Side-chain swaps in a nanobody against Head Tail Connector Protein

The target is Head Tail Connector Protein: MLEEIKNYLNITWEDEDIDNKLKSLIEQSKQSIKNLMGADIDFTKNLEMKELLFNRVRYAYNNAIEYFESNFAHEILRLQLQEGVKKLEK

The starting nanobody, numbered sequentially along its chain, is: QLQLVESGGGLVQAGGSLRLSCTASGSTFNMGWFRQGPGKEREFVAVISWSGTRTLYVDSVKGRFTISRDNAKNTLYLQMNSLKSEDTAVYYCAAMSRSNLRFAYWGKGTRVTVSS

Folding the sequences together gives this model.
């Protein structure tokens, strides 16, 4: 996942401090999205949630995290509806 | 406790239309319609966000059914057009809990029968 996010952010060089920062932002972003959905999420299998994860990491990395939820409000809401339906199917 | 009461079910011929309503006893979060056909498990039909800005439909009803809500009246609607015999089911109104994001509040259902 780290290498995928580095490619998404156009980070083509090796830098341990950047890697450690991104690893931390990835874990923070996974937890934030799980909380938003009220569910455990497999980001390796759910491509829509993976895309949302990448966008959250991008916003956090660029010091813009306060805009993430407002800019993605409609997508977050749609995914919340999907998760609510999925919970009933189990 | 939040209460949901469905109405508008009945007998209708194939190709016909029917409008279901669900009145809530108070303000609600995300809501939806689910149905259970004879001998089948309950299935998702349509869901709508609390603001009314996002909707999802099961593929079999896309283009025929429209979910909507009137928050001033605490009422959820399902407009069902071009009805088919496979739409025969008990239709349930459900509301999502804000606390766990699950459809936790359910009405007793309204019966829809589509005759051929």
């Amino acid at each position: 996942m780290l290498e995928e996010i580095k490619n998404y952010l156009n980070i083509t060089w090796e830098d341990e401090d950047i890697d450690n920062k991104l690893k931390s932002l990835i874990e923070q972003s996974k937890q934030s999205i799980k909380n938003l959905m009220g569910a455990d999420i497999d980001f390796t299998k759910n491509l829509e949630m993976k895309e949302l994860l990448f966008n959250r990491v991008r916003y956090a990395y660029n010091n813009a995290i306060e805009y993430f939820e407002s800019n993605f409000a409609h997508e977050i809401l749609r995914l919340q509806l999907q998760e609510g339906v999925k919970k009933l199917e189990k | 406790q939040l209460q949901l009461v469905e109405s508008g079910g009945g007998l209708v011929q194939a190709g016909g239309s029917l409008r279901l309503s669900c009145t809530a006893s108070g303000s609600t979060f995300n809501m939806g319609w689910f149905r259970q056909g004879p001998g089948k498990e309950r299935e998702f039909v349509a869901v709508i966000s609390w603001s009314g800005t996002r909707t999802l439909y099961v593929d079999s009803v896309k283009g025929r059914f429209t979910i909507s809500r009137d928050n001033a009246k605490n009422t959820l609607y399902l407009q069902m057009n071009s009805l088919k015999s496979e739409d025969t089911a008990v239709y349930y109104c459900a509301a999502m809990s804000r606390s766990n994001l699950r459809f936790a509040y359910w009405g007793k259902g309204t019966r829809v029968t589509v005759s051929s």

All structures and binding effects here are computed, and confirming them would take experiments.

1. Does Phe103Tyr compromise the nanobody's binding? The starting design has no reliable pose, so Phe103 has no assignable partners. Yes, predicted binding is compromised. The variant cannot be placed reliably either, leaving the drop unexplained.

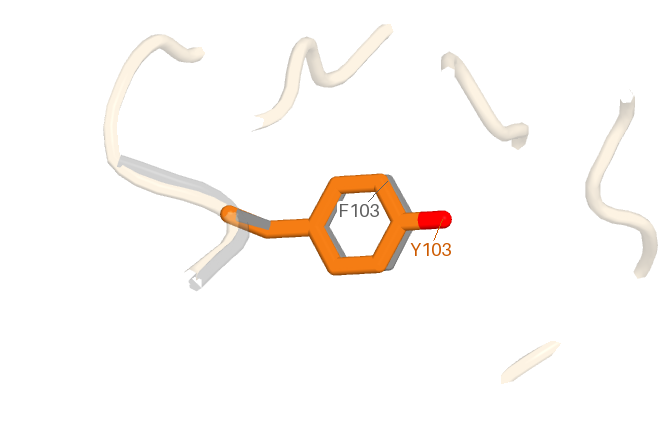
Phe103Tyr, with the old binder laid onto the new pose, the old side chain gray and the new one orange; target residues, blue in close-ups, are too distant to appear. In every panel, a dashed line is a polar contact in that particular model; a bond that most other predictions lack is treated as absent in the text.

2. Suppose the binder carries Arg54Val, replacing an arginine with no assignable contacts. Is it a poorer binder? No, it is predicted to be a far better one, and becomes the running best. Val54 rests against the target's helical residues His74, Leu77, Arg78 and Leu81. A compact, nonpolar side chain probably suits those leucines better than a long, charged one.

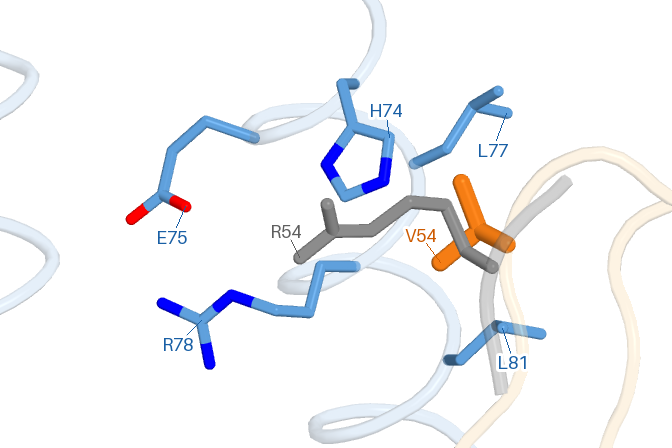
Arg54Val, with target residues His74, Glu75, Leu77, Arg78 and Leu81.

3. Does Phe103Leu hurt binding? In the running best, Phe103 lies against the target's Gly84 and Leu88. Yes, it badly hurts predicted binding, and no dependable pose remains. Glycine leaves an open patch on a helix, which a flat ring may cover better than branched leucine.

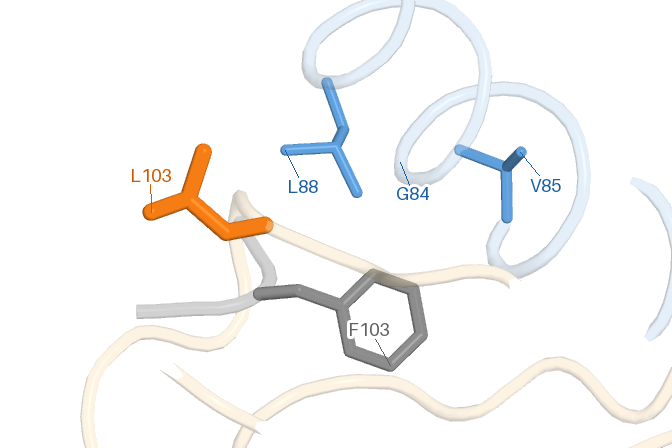
Phe103Leu, with target residues Gly84, Val85 and Leu88.

4. Does Phe103Asp, replacing that same ring over the target's Gly84 and Leu88, impair binding? Yes, modelled binding is severely impaired. The binder's placement becomes uncertain, plausibly because a charge is costly to bury on a nonpolar patch.

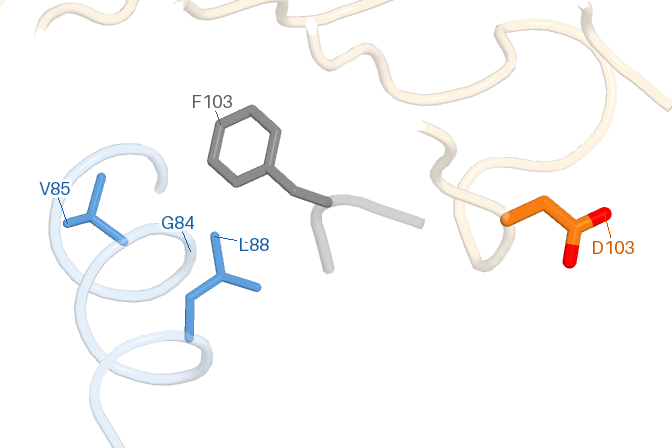
Phe103Asp laid onto the earlier pose, with target residues Gly84, Val85 and Leu88.

5. Does Phe103Trp, enlarging the ring that meets the target's Gly84 and Leu88, strengthen or weaken the complex? It greatly weakens the predicted complex. No convincing pose emerges, and tryptophan may simply be too bulky here.

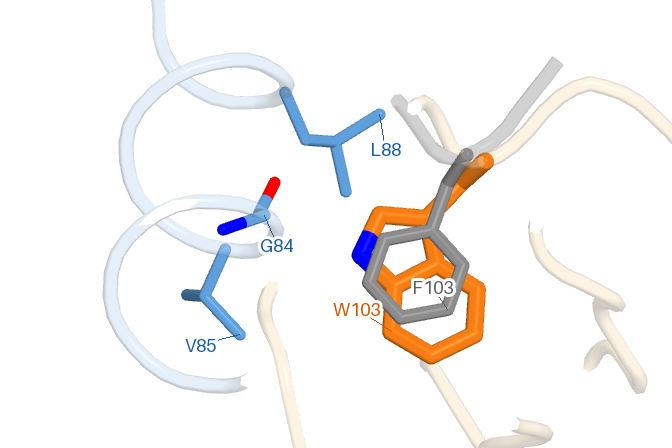
Phe103Trp, with target residues Gly84, Val85 and Leu88.

6. Does Asn30His compromise binding? The binder's Asn30 touches the target's Leu81. The swap is predicted to strengthen binding greatly, giving a new running best. His30 keeps that contact and adds a hydrogen bond to the target's Gln80. Its ring probably offers the right reach to do both.

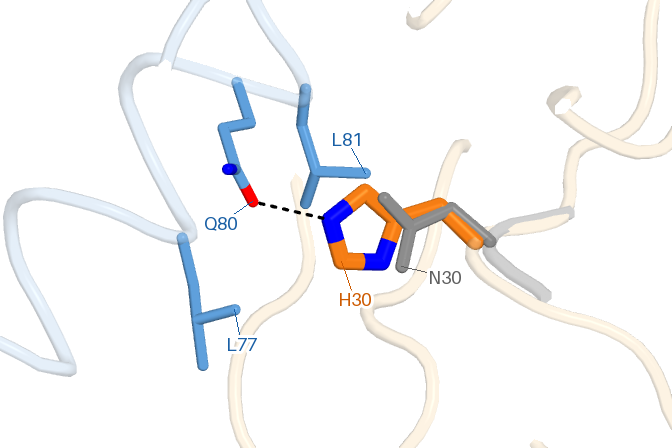
Asn30His, with target residues Leu77, Gln80 and Leu81.

7. Suppose Ser51Asp, Leu101Met and Phe103Tyr arrive together. Is the binder poorer? Ser51 has no lasting partner. Leu101 touches the target's Met37, Gly38 and Gln80 and makes a backbone hydrogen bond to Lys87, while Phe103 covers the target's Gly84 and Leu88. No, the binder is predicted to be better, and all three swaps enter the running best. Met101 and Tyr103 keep their predecessors' contacts, Asp51 grazes the target's Leu77, and the binder's Leu56 leaves the target's Arg78. These contacts don't explain the gain, and no single swap can claim it.

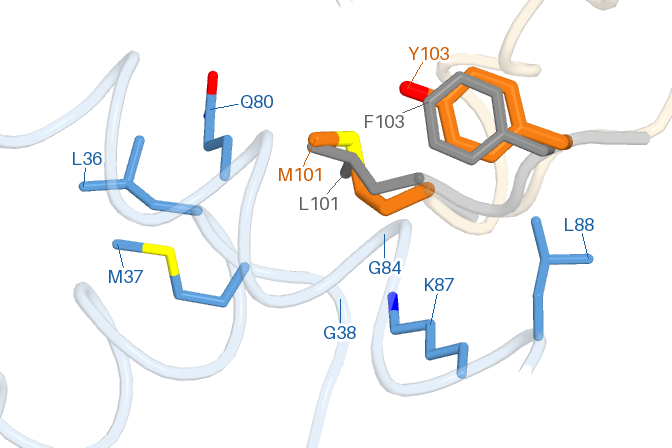
Leu101Met and Phe103Tyr, with target residues including Met37, Gly38, Gln80, Gly84, Lys87 and Leu88.

8. Does Ser49His hurt binding? The binder's Ser49 sits against the target's Leu77. Yes, predicted binding suffers heavily. His49 only brushes that leucine, and the pose shifts: the binder's His30 and Val47 pick up Leu77 while losing the target's Leu81 and Val85, respectively. The larger side chain probably doesn't fit the original arrangement.

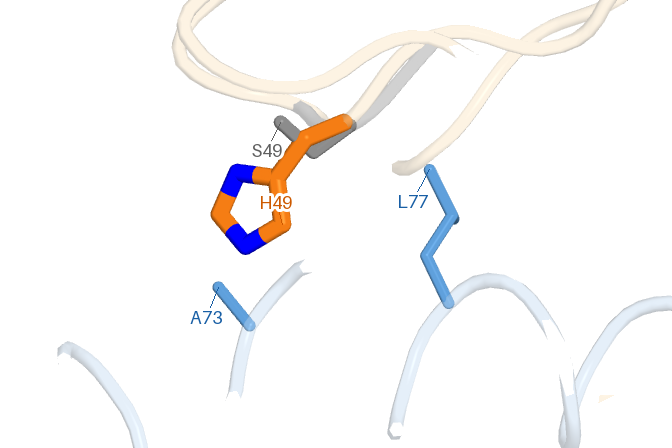
Ser49His, with the old binder laid onto the new pose beside target residues Ala73 and Leu77.

9. Does His30Ser impair binding? His30 hydrogen-bonds to the target's Gln80 and leans on Leu81. Yes, computed binding is sharply impaired. Ser30 loses the bond and hardly reaches the leucine, suggesting that it is too short.

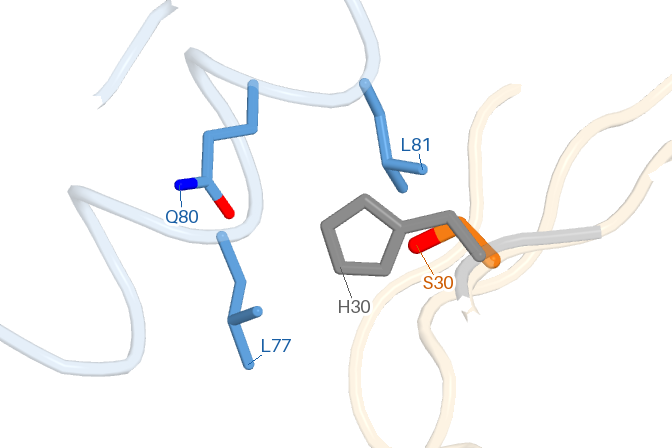
His30Ser, with target residues Leu77, Gln80 and Leu81.

10. Does Tyr103Val strengthen or weaken the complex? Tyr103 spans the target's Gly84 and Leu88. The swap weakens the modelled complex considerably, and Val103 retains only Leu88. The binder's His30 loses its hydrogen bond, and Met101 leaves the target's Met37 and Gly38. New contacts from the binder's Thr53 and Met96 don't compensate, so the ring may help seat the wider interface.

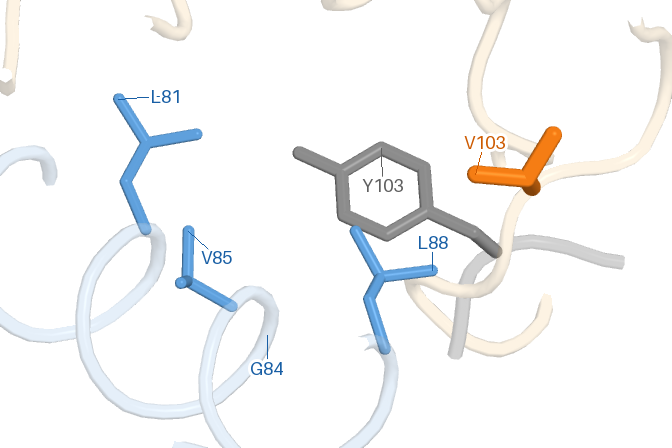
Tyr103Val, with target residues Leu81, Gly84, Val85 and Leu88.

11. Do Asp51Phe, Val54Asn and Arg102Met compromise binding? Asp51 grazes the target's Leu77, Val54 sits among its His74, Leu77, Arg78 and Leu81, and Arg102 lies against its Lys87. Yes, predicted binding is badly compromised. Phe51 finds no steady partner, Met102 scarcely meets the lysine, and Asn54 keeps only His74, now with a hydrogen bond. Lost nonpolar packing is a likely cause, though no swap is isolated.

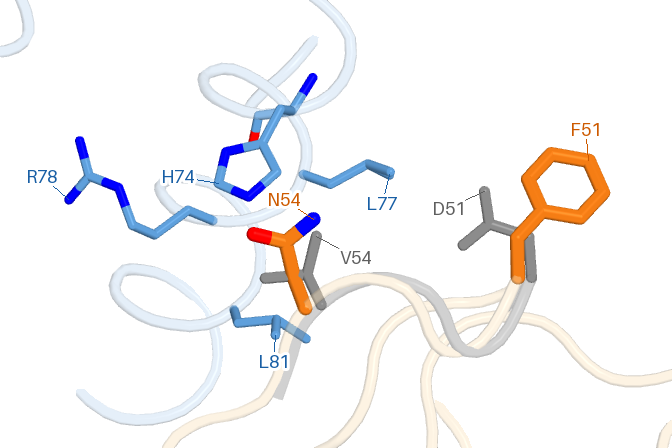
Val54Asn and Asp51Phe, with target residues His74, Leu77, Arg78 and Leu81.

12. Suppose the binder has His30Asp, Ser49Tyr and Met96Gln. Is it poorer? His30 engages the target's Gln80 and Leu81, Ser49 touches its Leu77, and Met96 skims its Gln80 and Gly84. Yes, it is predicted to be far poorer, with no trustworthy pose. Crowding at 49 and losing the histidine are both plausible causes, but this round cannot separate the swaps.

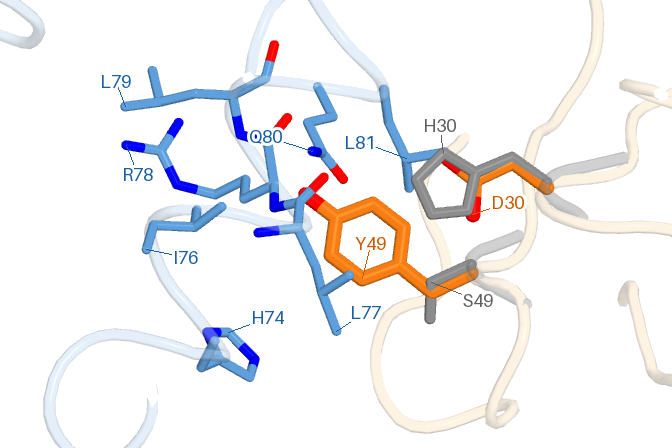
Ser49Tyr and His30Asp laid onto the earlier pose, with target residues including Leu77, Gln80 and Leu81.

13. Does Val54Arg hurt binding? Val54 contacts the target's His74, Leu77, Arg78 and Leu81. Yes, it hurts predicted binding. Arg54 still touches His74 and Arg78, and hydrogen-bonds to the histidine's side chain and backbone, but gives up both leucines. The binder's Leu56 also loses the target's Leu81. The added bonds apparently cannot repay the lost packing.

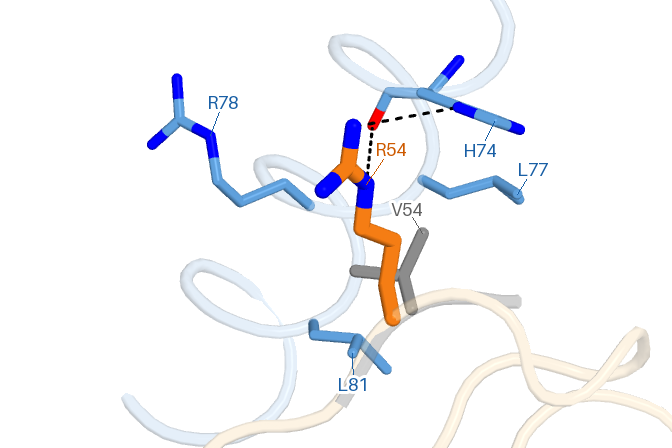
Val54Arg, with target residues His74, Leu77, Arg78 and Leu81.

14. Do Val47Gly, Val54Glu and Arg102Asp impair binding? Val47 rests on the target's Leu81 and Val85, Val54 on its patch from His74 to Leu81, and Arg102 on its Lys87. Yes, modelled binding is impaired. Gly47 and Asp102 keep only glancing contacts. Glu54 hydrogen-bonds to the target's His74 and touches Leu77, but loses Arg78 and Leu81, while the binder's Thr53 gains contact with that histidine. Thinner packing overall may explain the decline.

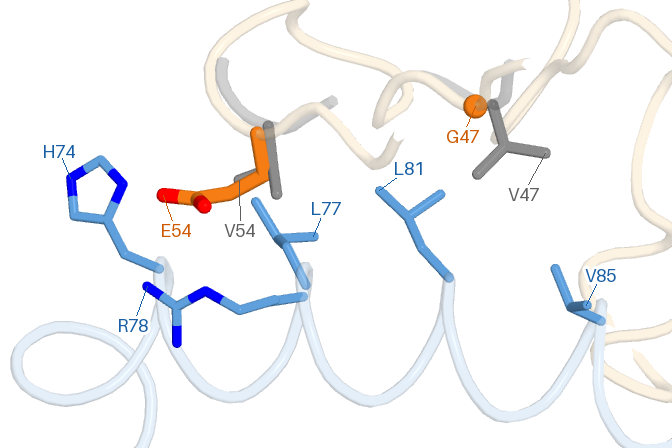
Val54Glu and Val47Gly, with target residues His74, Leu77, Arg78, Leu81 and Val85.

15. Do Ser49Ala, Leu56Arg and Arg102Leu strengthen or weaken the complex? Ser49 meets the target's Leu77, Leu56 its Leu81 and Gln82, and Arg102 its Lys87. They greatly weaken the predicted complex. The binder adopts a different pose, with Ala49 on the target's Val85, Arg56 on its Gly84, and Leu102 making a backbone hydrogen bond to its Arg78. A charge at 56 may disfavor the original fit, but any of the swaps could contribute.

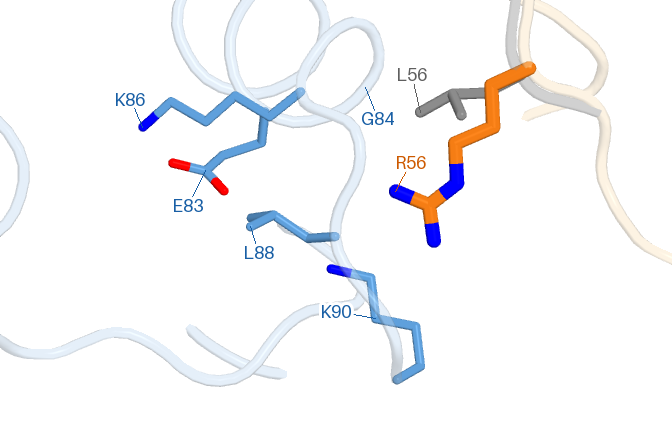
Leu56Arg, with the old binder laid onto the new pose beside target residues Glu83, Gly84, Lys86, Leu88 and Lys90.

16. Does Ser49Ile, replacing the serine beside the target's Leu77, compromise binding? Yes, computed binding is severely compromised, and the binder has no settled placement. Isoleucine normally pairs well with leucine, so the likely obstacle is space.

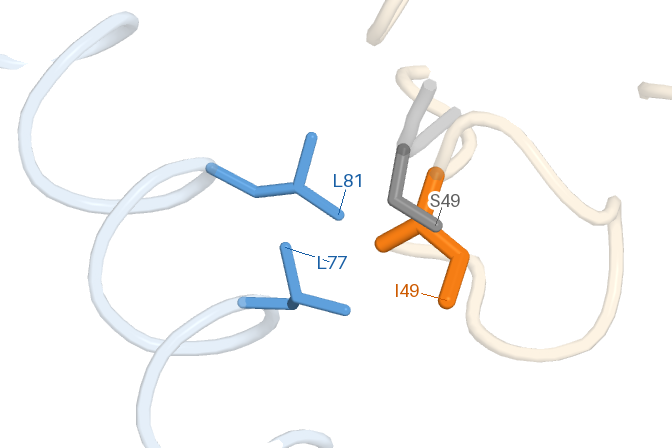
Ser49Ile, with target residues Leu77 and Leu81.

17. Suppose Met101Glu is present. Is the binder poorer? Met101 lies against the target's Met37, Gly38 and Gln80, with a backbone hydrogen bond to Lys87. Yes, it is expected to be a far poorer binder. No reliable pose survives, perhaps because this partly nonpolar site accommodates a negative charge badly.

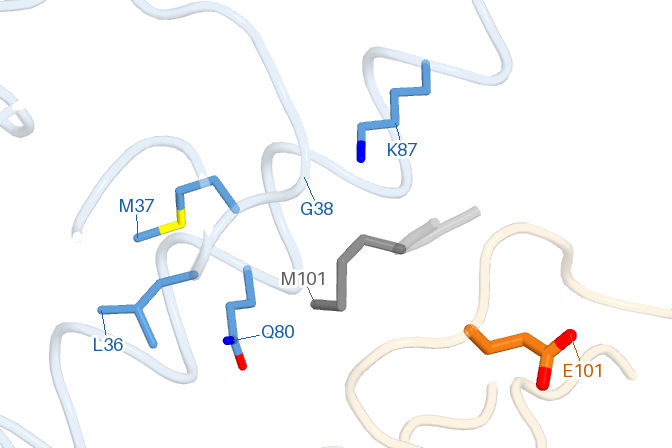
Met101Glu laid onto the earlier pose, with target residues Leu36, Met37, Gly38, Gln80 and Lys87.

18. Does Ser49Gly, removing the side chain that touches the target's Leu77, hurt binding? Yes, it hurts predicted binding. Gly49 only skims the target's Leu77 and Leu81, probably leaving a small gap or loosening the backbone.

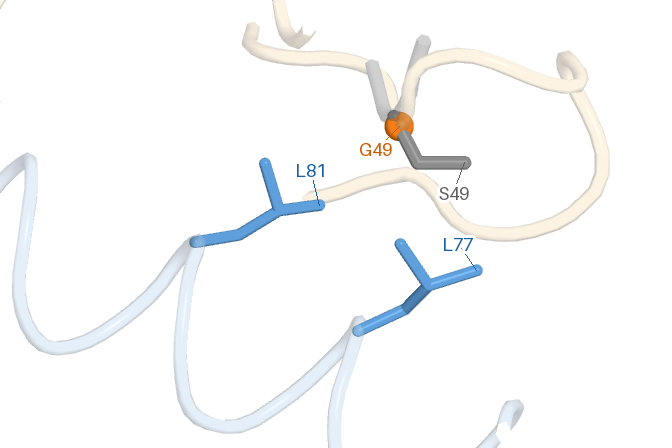
Ser49Gly, with target residues Leu77 and Leu81.

The best design overall comes from round 7 and carries Asn30His, Ser51Asp, Arg54Val, Leu101Met and Phe103Tyr. It is predicted to bind far better than the start, with a confidently modelled interface.

Its sequence is: QLQLVESGGGLVQAGGSLRLSCTASGSTFHMGWFRQGPGKEREFVAVISWDGTVTLYVDSVKGRFTISRDNAKNTLYLQMNSLKSEDTAVYYCAAMSRSNMRYAYWGKGTRVTVSS

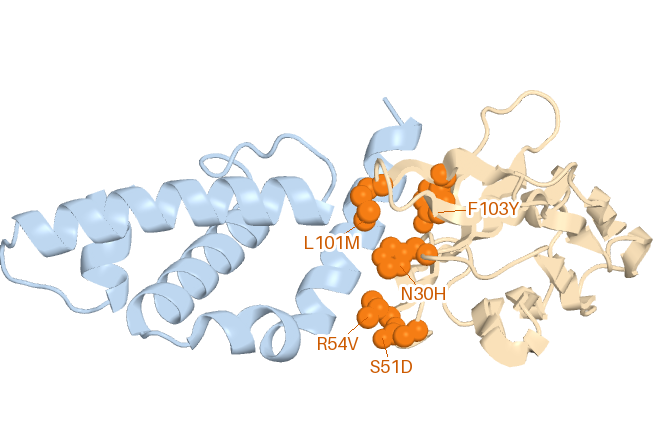
The final complex, with the target pale blue, the binder pale orange and side chains that differ from the start as orange spheres.

What does this target want? The predictions favor a binder that covers the nonpolar helical face formed by the target's Leu77, Leu81, Gly84, Val85 and Leu88. On the binder, they favor compact, nonpolar valine at 54, and histidine at 30 to combine packing with a hydrogen bond to the target's Gln80. Position 49 does best with small serine, 101 takes leucine or methionine, and 103 takes phenylalanine or tyrosine, though tyrosine alone is never shown to help. The binder's Phe34, Phe44, Val47, Leu56 and Trp106 extend the packing, while Arg102 and the backbone at 100 and 101 engage the target's Lys87.

The predictions argue against bulk or glycine at 49, serine at 30, a negative charge at 101 or 103, and either removing or enlarging the ring at 103. At 54, they disfavor trading contact with the target's leucines for extra hydrogen bonds.